Nanobody design against a DUF1799 domain-containing protein from Delftia

Target sequence: MQRITAEDYELWPEHALAWNVYLGCGTQWVKTRGFGGPPVWEGLNYAGVEVVMRKYQVPAELESEVFAQLQVLEVETVNLLNR

Starting nanobody, numbered sequentially along the chain: QVQLVESGGGLVQPGGSLRLSCAASRSSSGIVLTGWYRQAPGKERESVASHILKSFIYYADSVKGRFTISRDNAKNTVYLQMNSLKPEDTAVYYCTTFDGLRFQYSWGQGTQVTVSS

Predicted complex (target, then binder):
């Protein structure tokens, strides 16, 4: 899978789908916490992501692109929140 | 909650330029989205431009090539440079952020932009 960077990427209007899916997945974040430590953000529960994408009626021809964009959002969120 | 204060709106002739600024009340380490929305009379609020995390910048088709979003993280400030303004750009412009820790949007009060002869 080709990696997307901030300098090379501009979200097209259809990428509002990826952002909408991101917003719909608020309860799907996996976090782990030991005694006394801060939570570690792990990533999204992909079973839940699939449900959100289906319920938001992401067109079949866009599923791979929307999911790829979501995974970039996922990784960058994890990096931001674990900082 | 972060408080957002917009400035830079006003009356400008077609073809002119304006630069909107949005100052945040504090530094925020969990902000996923910083952007601008607008609402014209009788229309729904629409996204104009957004920075989302590191990798994504969004522009509405209607402003692409004319508007530029930028950030100054040291000042907790985001800017919208608006060039080649048109009457259809007339709207109240809102600064917004999305906080990934709280999973919430925050919105400014809005600043009026009027493009008219």
């Amino acid at each position: 899978m080709q990696r997307i960077t901030a300098e090379d990427y501009e979200l097209w209007p259809e990428h509002a789908l990826a952002w909408n899916v991101y917003l719909g997945c608020g309860t799907q974040w996996v976090k782990t916490r030991g005694f006394g430590g801060p939570p570690v953000w792990e990533g999204l529960n992909y079973a839940g992501v699939e449900v959100v994408m289906r319920k938001y009626q992401v067109p079949a021809e866009l599923e791979s692109e929307v999911f790829a964009q979501l995974q970039v959002l996922e990784v960058e969120t994890v990096n931001l929140l674990n900082r | 909650q972060v408080q957002l204060v917009e400035s830079g709106g006003g009356l400008v002739q077609p073809g002119g330029s304006l630069r909107l600024s949005c100052a945040a009340s504090r530094s925020s380490s969990g902000i996923v989205l910083t952007g601008w929305y607008r609402q014209a009379p009788g229309k729904e609020r629409e996204s104009v431009a957004s920075h989302i995390l590191k990798s994504f910048i969004y522009y509405a088709d209607s402003v692409k090539g004319r508007f530029t979003i930028s950030r100054d993280n040291a000042k907790n400030t985001v800017y919208l440079q608006m060039n080649s303004l048109k009457p259809e750009d007339t709207a109240v412009y809102y600064c917004t952020t999305f906080d990934g820790l709280r999973f919430q949007y925050s919105w400014g009060q809005g600043t009026q932009v009027t493009v008219s002869s």

All structures and binding effects here are computed rather than measured, and may be mistaken.

Round 1. F98T seems, by prediction, to diminish affinity sharply. In CDR3, F98 rests against target helix residues W19 and L23, whereas threonine only grazes W19. The binder shifts and picks up contacts elsewhere, but these apparently cannot replace a large ring on a hydrophobic patch. The starting design remains the incumbent.

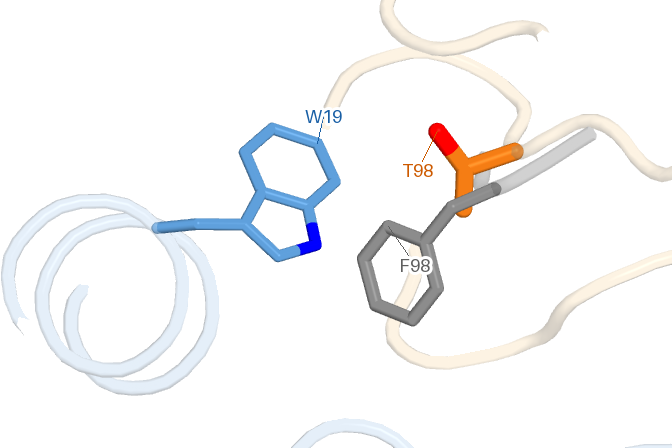
F98T near target W19, with the old binder laid onto the new pose (old side chain gray, new orange, target residues blue). Throughout, dashed lines are the polar contacts of just the one model drawn; only those that persist from model to model count as bonds in the text.

Round 2. When it comes to L53V, predicted binding gets much worse. L53 in CDR2 lies against target L73, E76 and L80, and the variant has no reliable pose. Valine branches close to the backbone, which may suit this loop position poorly.

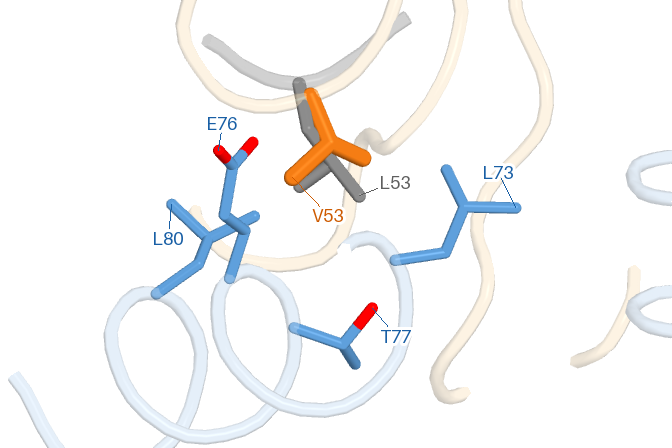
L53V laid onto the earlier pose, with target L73, E76, T77 and L80.

Round 3. Carrying F56L, the binder is predicted to bind less well than the incumbent. The CDR2 phenylalanine spans target Y9, Q69, V72 and L73. Leucine keeps L73 and finds target L11 but loses the rest, suggesting that this site needs breadth as well as hydrophobicity.

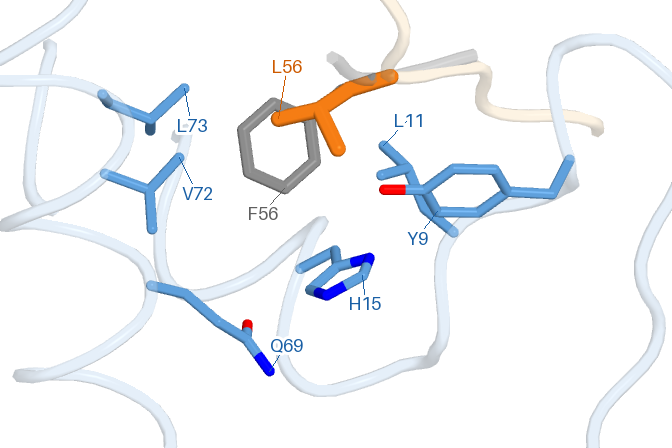
F56L with target Y9, L11, H15, Q69, V72 and L73.

Round 4. Scored F56T+Y59L+Y105P. Predicted verdict: a large loss. The mutations remove the F56 ring, the faint contact of Y59 with target E10, and the Y105 side chain, which hydrogen-bonds to target W19 and leans on L23. No dependable pose emerges, and the blame cannot be divided.

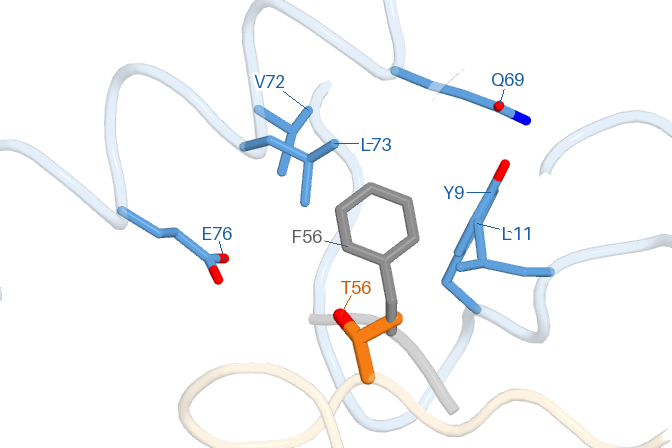
F56T laid onto the earlier pose, with target Y9, L11, Q69, V72, L73 and E76.

Round 5. V32K+S55G+Y58A looks set to diminish predicted affinity greatly. In the incumbent, V32 of CDR1 sits against target W19 and Y22, S55 hydrogen-bonds to target E76 through both backbone and side chain, and Y58 meets target H15. The variant cannot be placed with confidence. A charge among aromatic rings and a missing hydroxyl are both plausible causes.

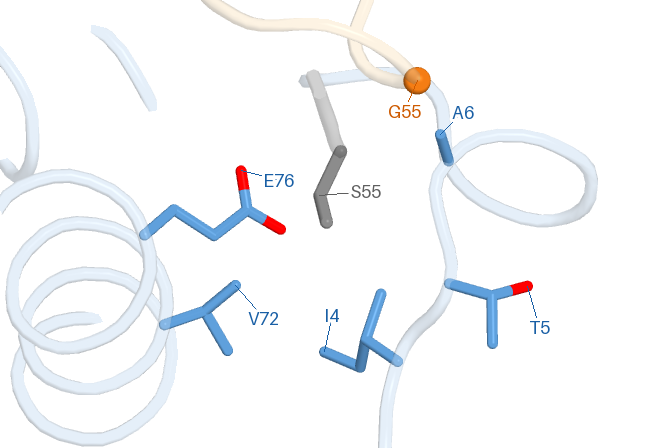
S55G laid onto the earlier pose, with target I4, T5, A6, V72 and E76.

Round 6. With K54Q+S55F+F98I, predicted binding gets far worse, and no trustworthy pose is found. K54 holds target E76 by a backbone hydrogen bond, which glutamine could in principle keep. Losing the S55 hydroxyl at E76 or the F98 ring at target W19 and L23 seems likelier to matter, though neither is isolated.

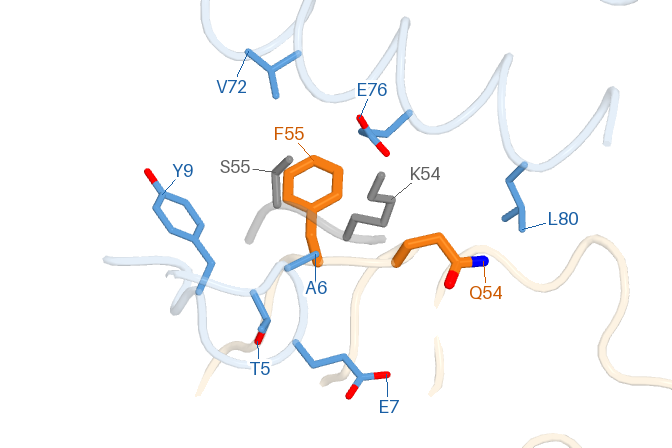
S55F and K54Q with target T5, A6, E7, Y9, V72, E76 and L80.

Round 7. Carrying L33I, the binder is badly impaired in predicted binding. L33 in CDR1 packs against target W19, while the isoleucine variant has no settled pose. The two side chains are isomers, so the difficulty is probably shape.

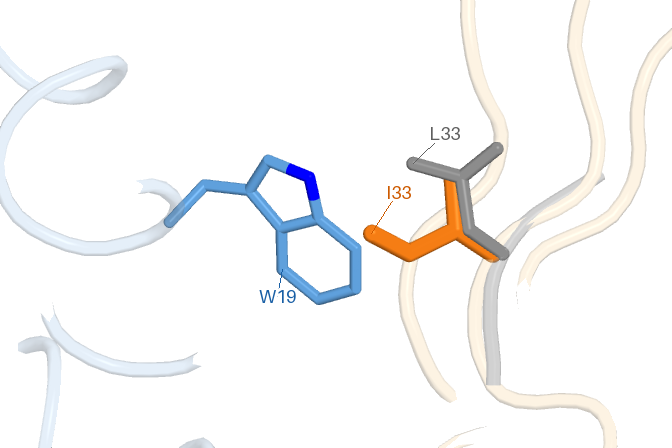
L33I laid onto the earlier pose, with target W19.

Round 8. Scored V32I. Predicted verdict: a heavy loss. Isoleucine touches the same target residues as valine, W19 and Y22, but the binder moves and its L101 leaves target W41. The extra methyl may nudge it out of position, although the contacts hardly explain so large a drop.

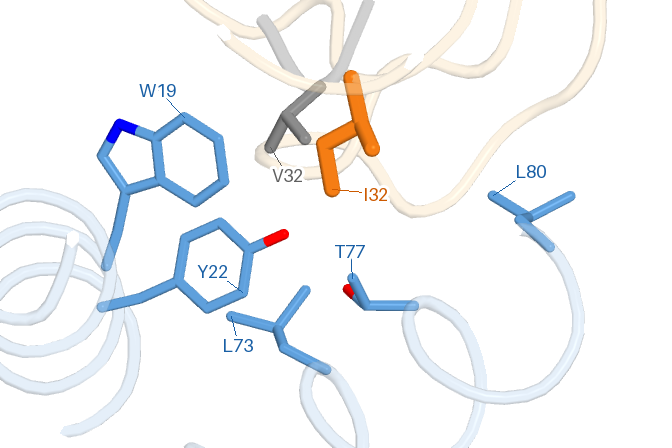
V32I with target W19, Y22, L73, T77 and L80.

Round 9. Y105I seems to cut predicted affinity steeply. The CDR3 tyrosine offers a hydrogen bond to target W19 and a ring against L23. Isoleucine can provide neither, which may be why the variant lacks a convincing pose.

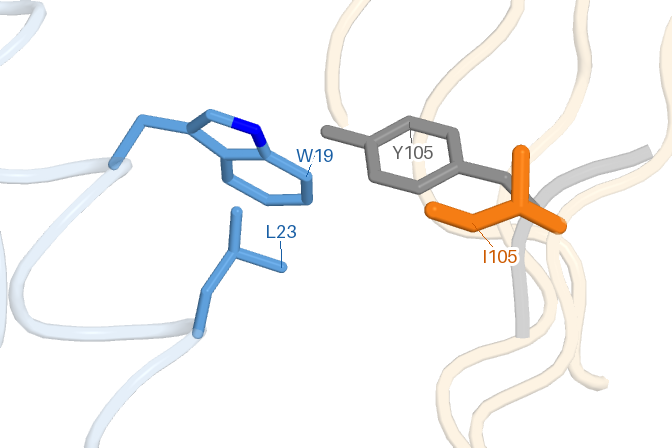
Y105I laid onto the earlier pose, with target W19 and L23.

Round 10. As for F56V, predicted binding gets worse. Of the contacts with target Y9, Q69, V72 and L73, only a brush with L73 survives. Like leucine, valine appears too small to cover this surface.

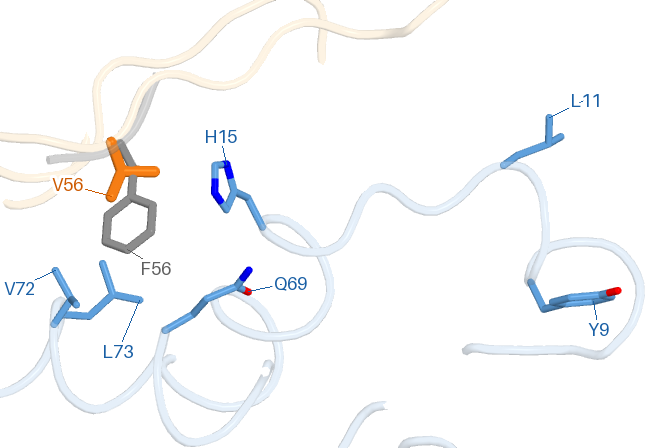
F56V with target Y9, L11, H15, Q69, V72 and L73.

Round 11. Carrying G100V, the binder is improved in predicted binding. The CDR3 glycine scarcely reaches target W41 and L81, whereas valine, in a shifted pose, packs against target Y22 and L81. A compact hydrophobic group probably fills space that glycine leaves empty. This variant becomes the incumbent.

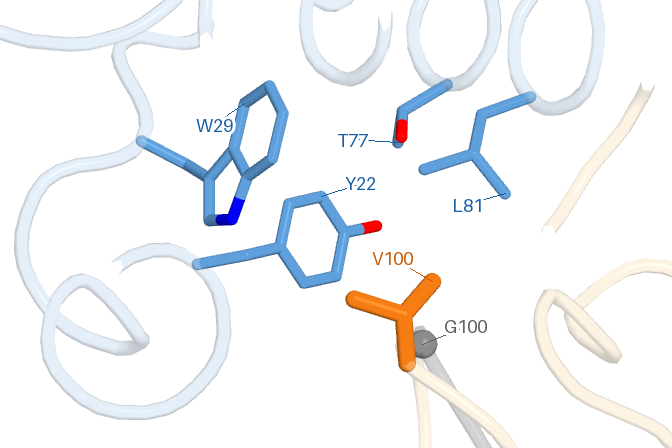
G100V with target Y22, W29, T77 and L81.

Round 12. Scored Y59L+F98P+F103L. Predicted verdict: a large loss. In a different pose, P98 keeps target W19 but trades L23 for L73, and L103 keeps target L23 but loses G26. Position 59 has no stable contact before or after, so the two lost CDR3 rings are the likelier cause.

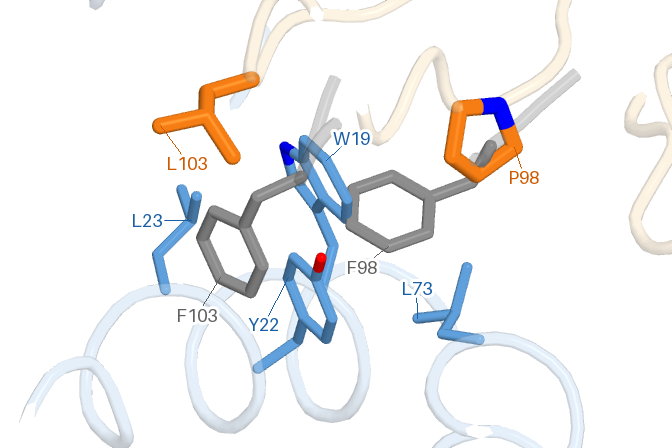
F103L and F98P with target W19, Y22, L23 and L73, the old binder laid onto the new pose.

Round 13. S29T+S55Q+F56L appears to diminish predicted affinity severely. Position 29 still only skims target L80 and L81. Q55 meets target A6 instead of hydrogen-bonding to E76, and L56 exchanges target H15, Q69 and V72 for Y9 and L11. As the binder shifts, its K54 loses target E76 and its V100 loses target Y22. A new salt bridge from binder K64 to target E10 apparently cannot compensate.

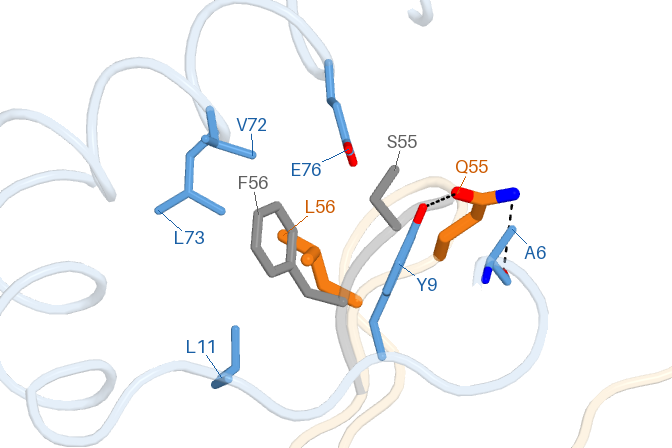
F56L and S55Q with target A6, Y9, L11, V72, L73 and E76, the old binder laid onto the new pose.

Round 14. When it comes to Y58G, predicted binding stays about where it was. In the incumbent, this CDR2 tyrosine only brushes target P13 and A16. Glycine makes a backbone hydrogen bond to target W12, and the shifted binder brings its L33 and Y37 to target Y9 and its S47 to the backbone of target E10. The ring seems dispensable, but the incumbent stands and keeps Y58.

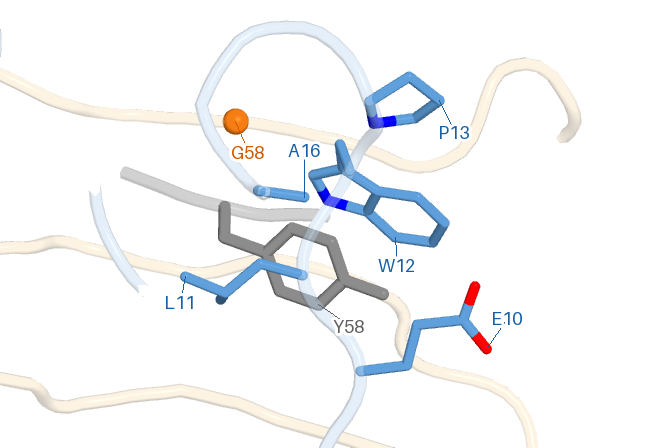
Y58G with target E10, L11, W12, P13 and A16.

Round 15. Carrying L53D+Y58R+F98L, the binder falls far below the incumbent in predicted binding and has no reliable pose. L53 lies against target L73, E76 and T77, where aspartate might be repelled by E76. The variant also loses the F98 ring at target W19 and L23 and adds a charge at the lightly engaged position 58, so the cause stays open.

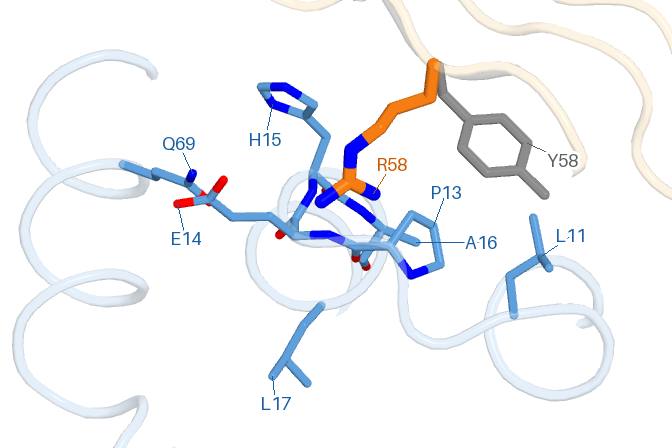
Y58R laid onto the earlier pose, with target L11, P13, E14, H15, A16, L17 and Q69.

Round 16. Scored G30H+V32L+L53G. Predicted verdict: a gain, and a new incumbent. H30 packs against target L81, which glycine hardly reached, and L32 extends from target W19 to Y22 and L80. G53 gives up the leucine's packing and only grazes target Y9 and E76. In the shifted pose, binder S29 makes a backbone hydrogen bond to target R83, while binder I57 and Y59 meet target Y9 and L11 respectively. Lost are the S55 backbone bond to target E76 and the contacts of V100 with target Y22 and L101 with target W41. Shrinking position 53 may make room for L32, but no mutation can be credited alone.

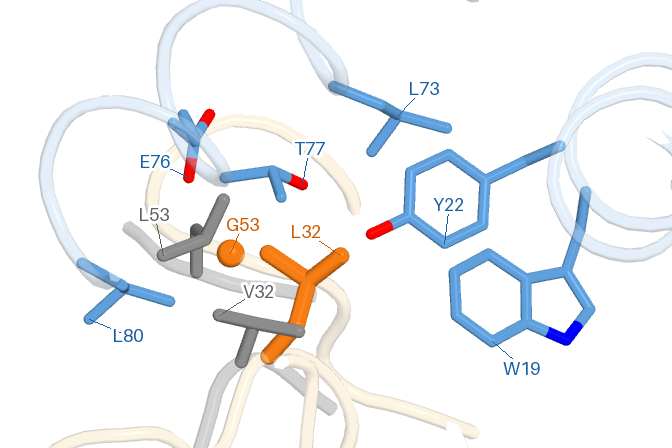
V32L and L53G with target W19, Y22, L73, E76, T77 and L80, the old binder laid onto the new pose.

Round 17. V100W seems to diminish predicted affinity drastically. Valine now nestles against target T77, L80 and L81, and the tryptophan variant cannot be placed reliably. The site probably has room for a small hydrophobic group but not an indole, and V100 stays.

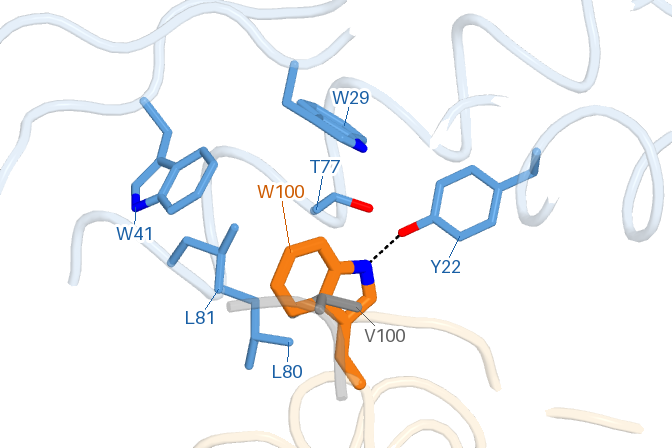
V100W with target Y22, W29, W41, T77, L80 and L81.

The best design is the round 16 incumbent, carrying G30H+V32L+L53G+G100V. It has a confidently modelled interface and is predicted to bind far better than the start.

Final sequence: QVQLVESGGGLVQPGGSLRLSCAASRSSSHILLTGWYRQAPGKERESVASHIGKSFIYYADSVKGRFTISRDNAKNTVYLQMNSLKPEDTAVYYCTTFDVLRFQYSWGQGTQVTVSS

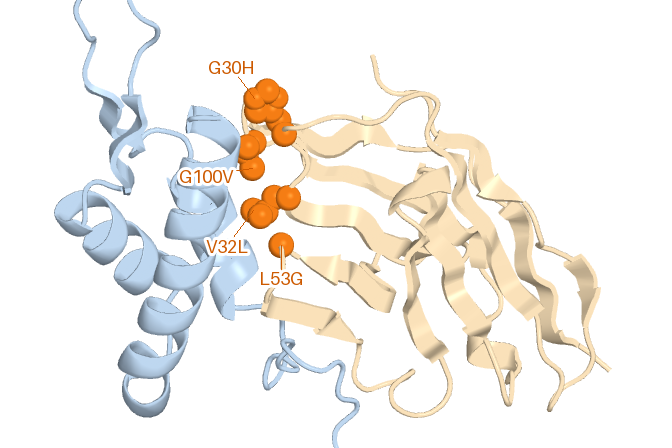
The final complex, with the target pale blue, the binder pale orange and side chains that differ from the start as orange spheres.

The predictions favor a binder that covers two hydrophobic helical stretches of the target. Target W19, Y22 and L23 take aliphatic side chains at binder positions 32, 33 and 52 and aromatic ones at 98, 103 and 105, with Y105 adding a hydrogen bond. Target Q69, V72 and L73 prefer the broad ring of binder F56, and target T77, L80 and L81 suit a compact hydrophobic residue at binder position 100. Target E76 is the polar anchor, held by the binder's K54 backbone and S55 side chain. Binder H30, L32 and G53 are supported only as a set, while position 58 can do without its ring.

The predictions discourage shrinking the binder's aromatics at 56, 98 and 105, placing tryptophan at 100, and, less certainly, replacing S55 or adding charge at 32 or 53. Conservative swaps also need care, since V32I, L33I and L53V each bring a large predicted loss.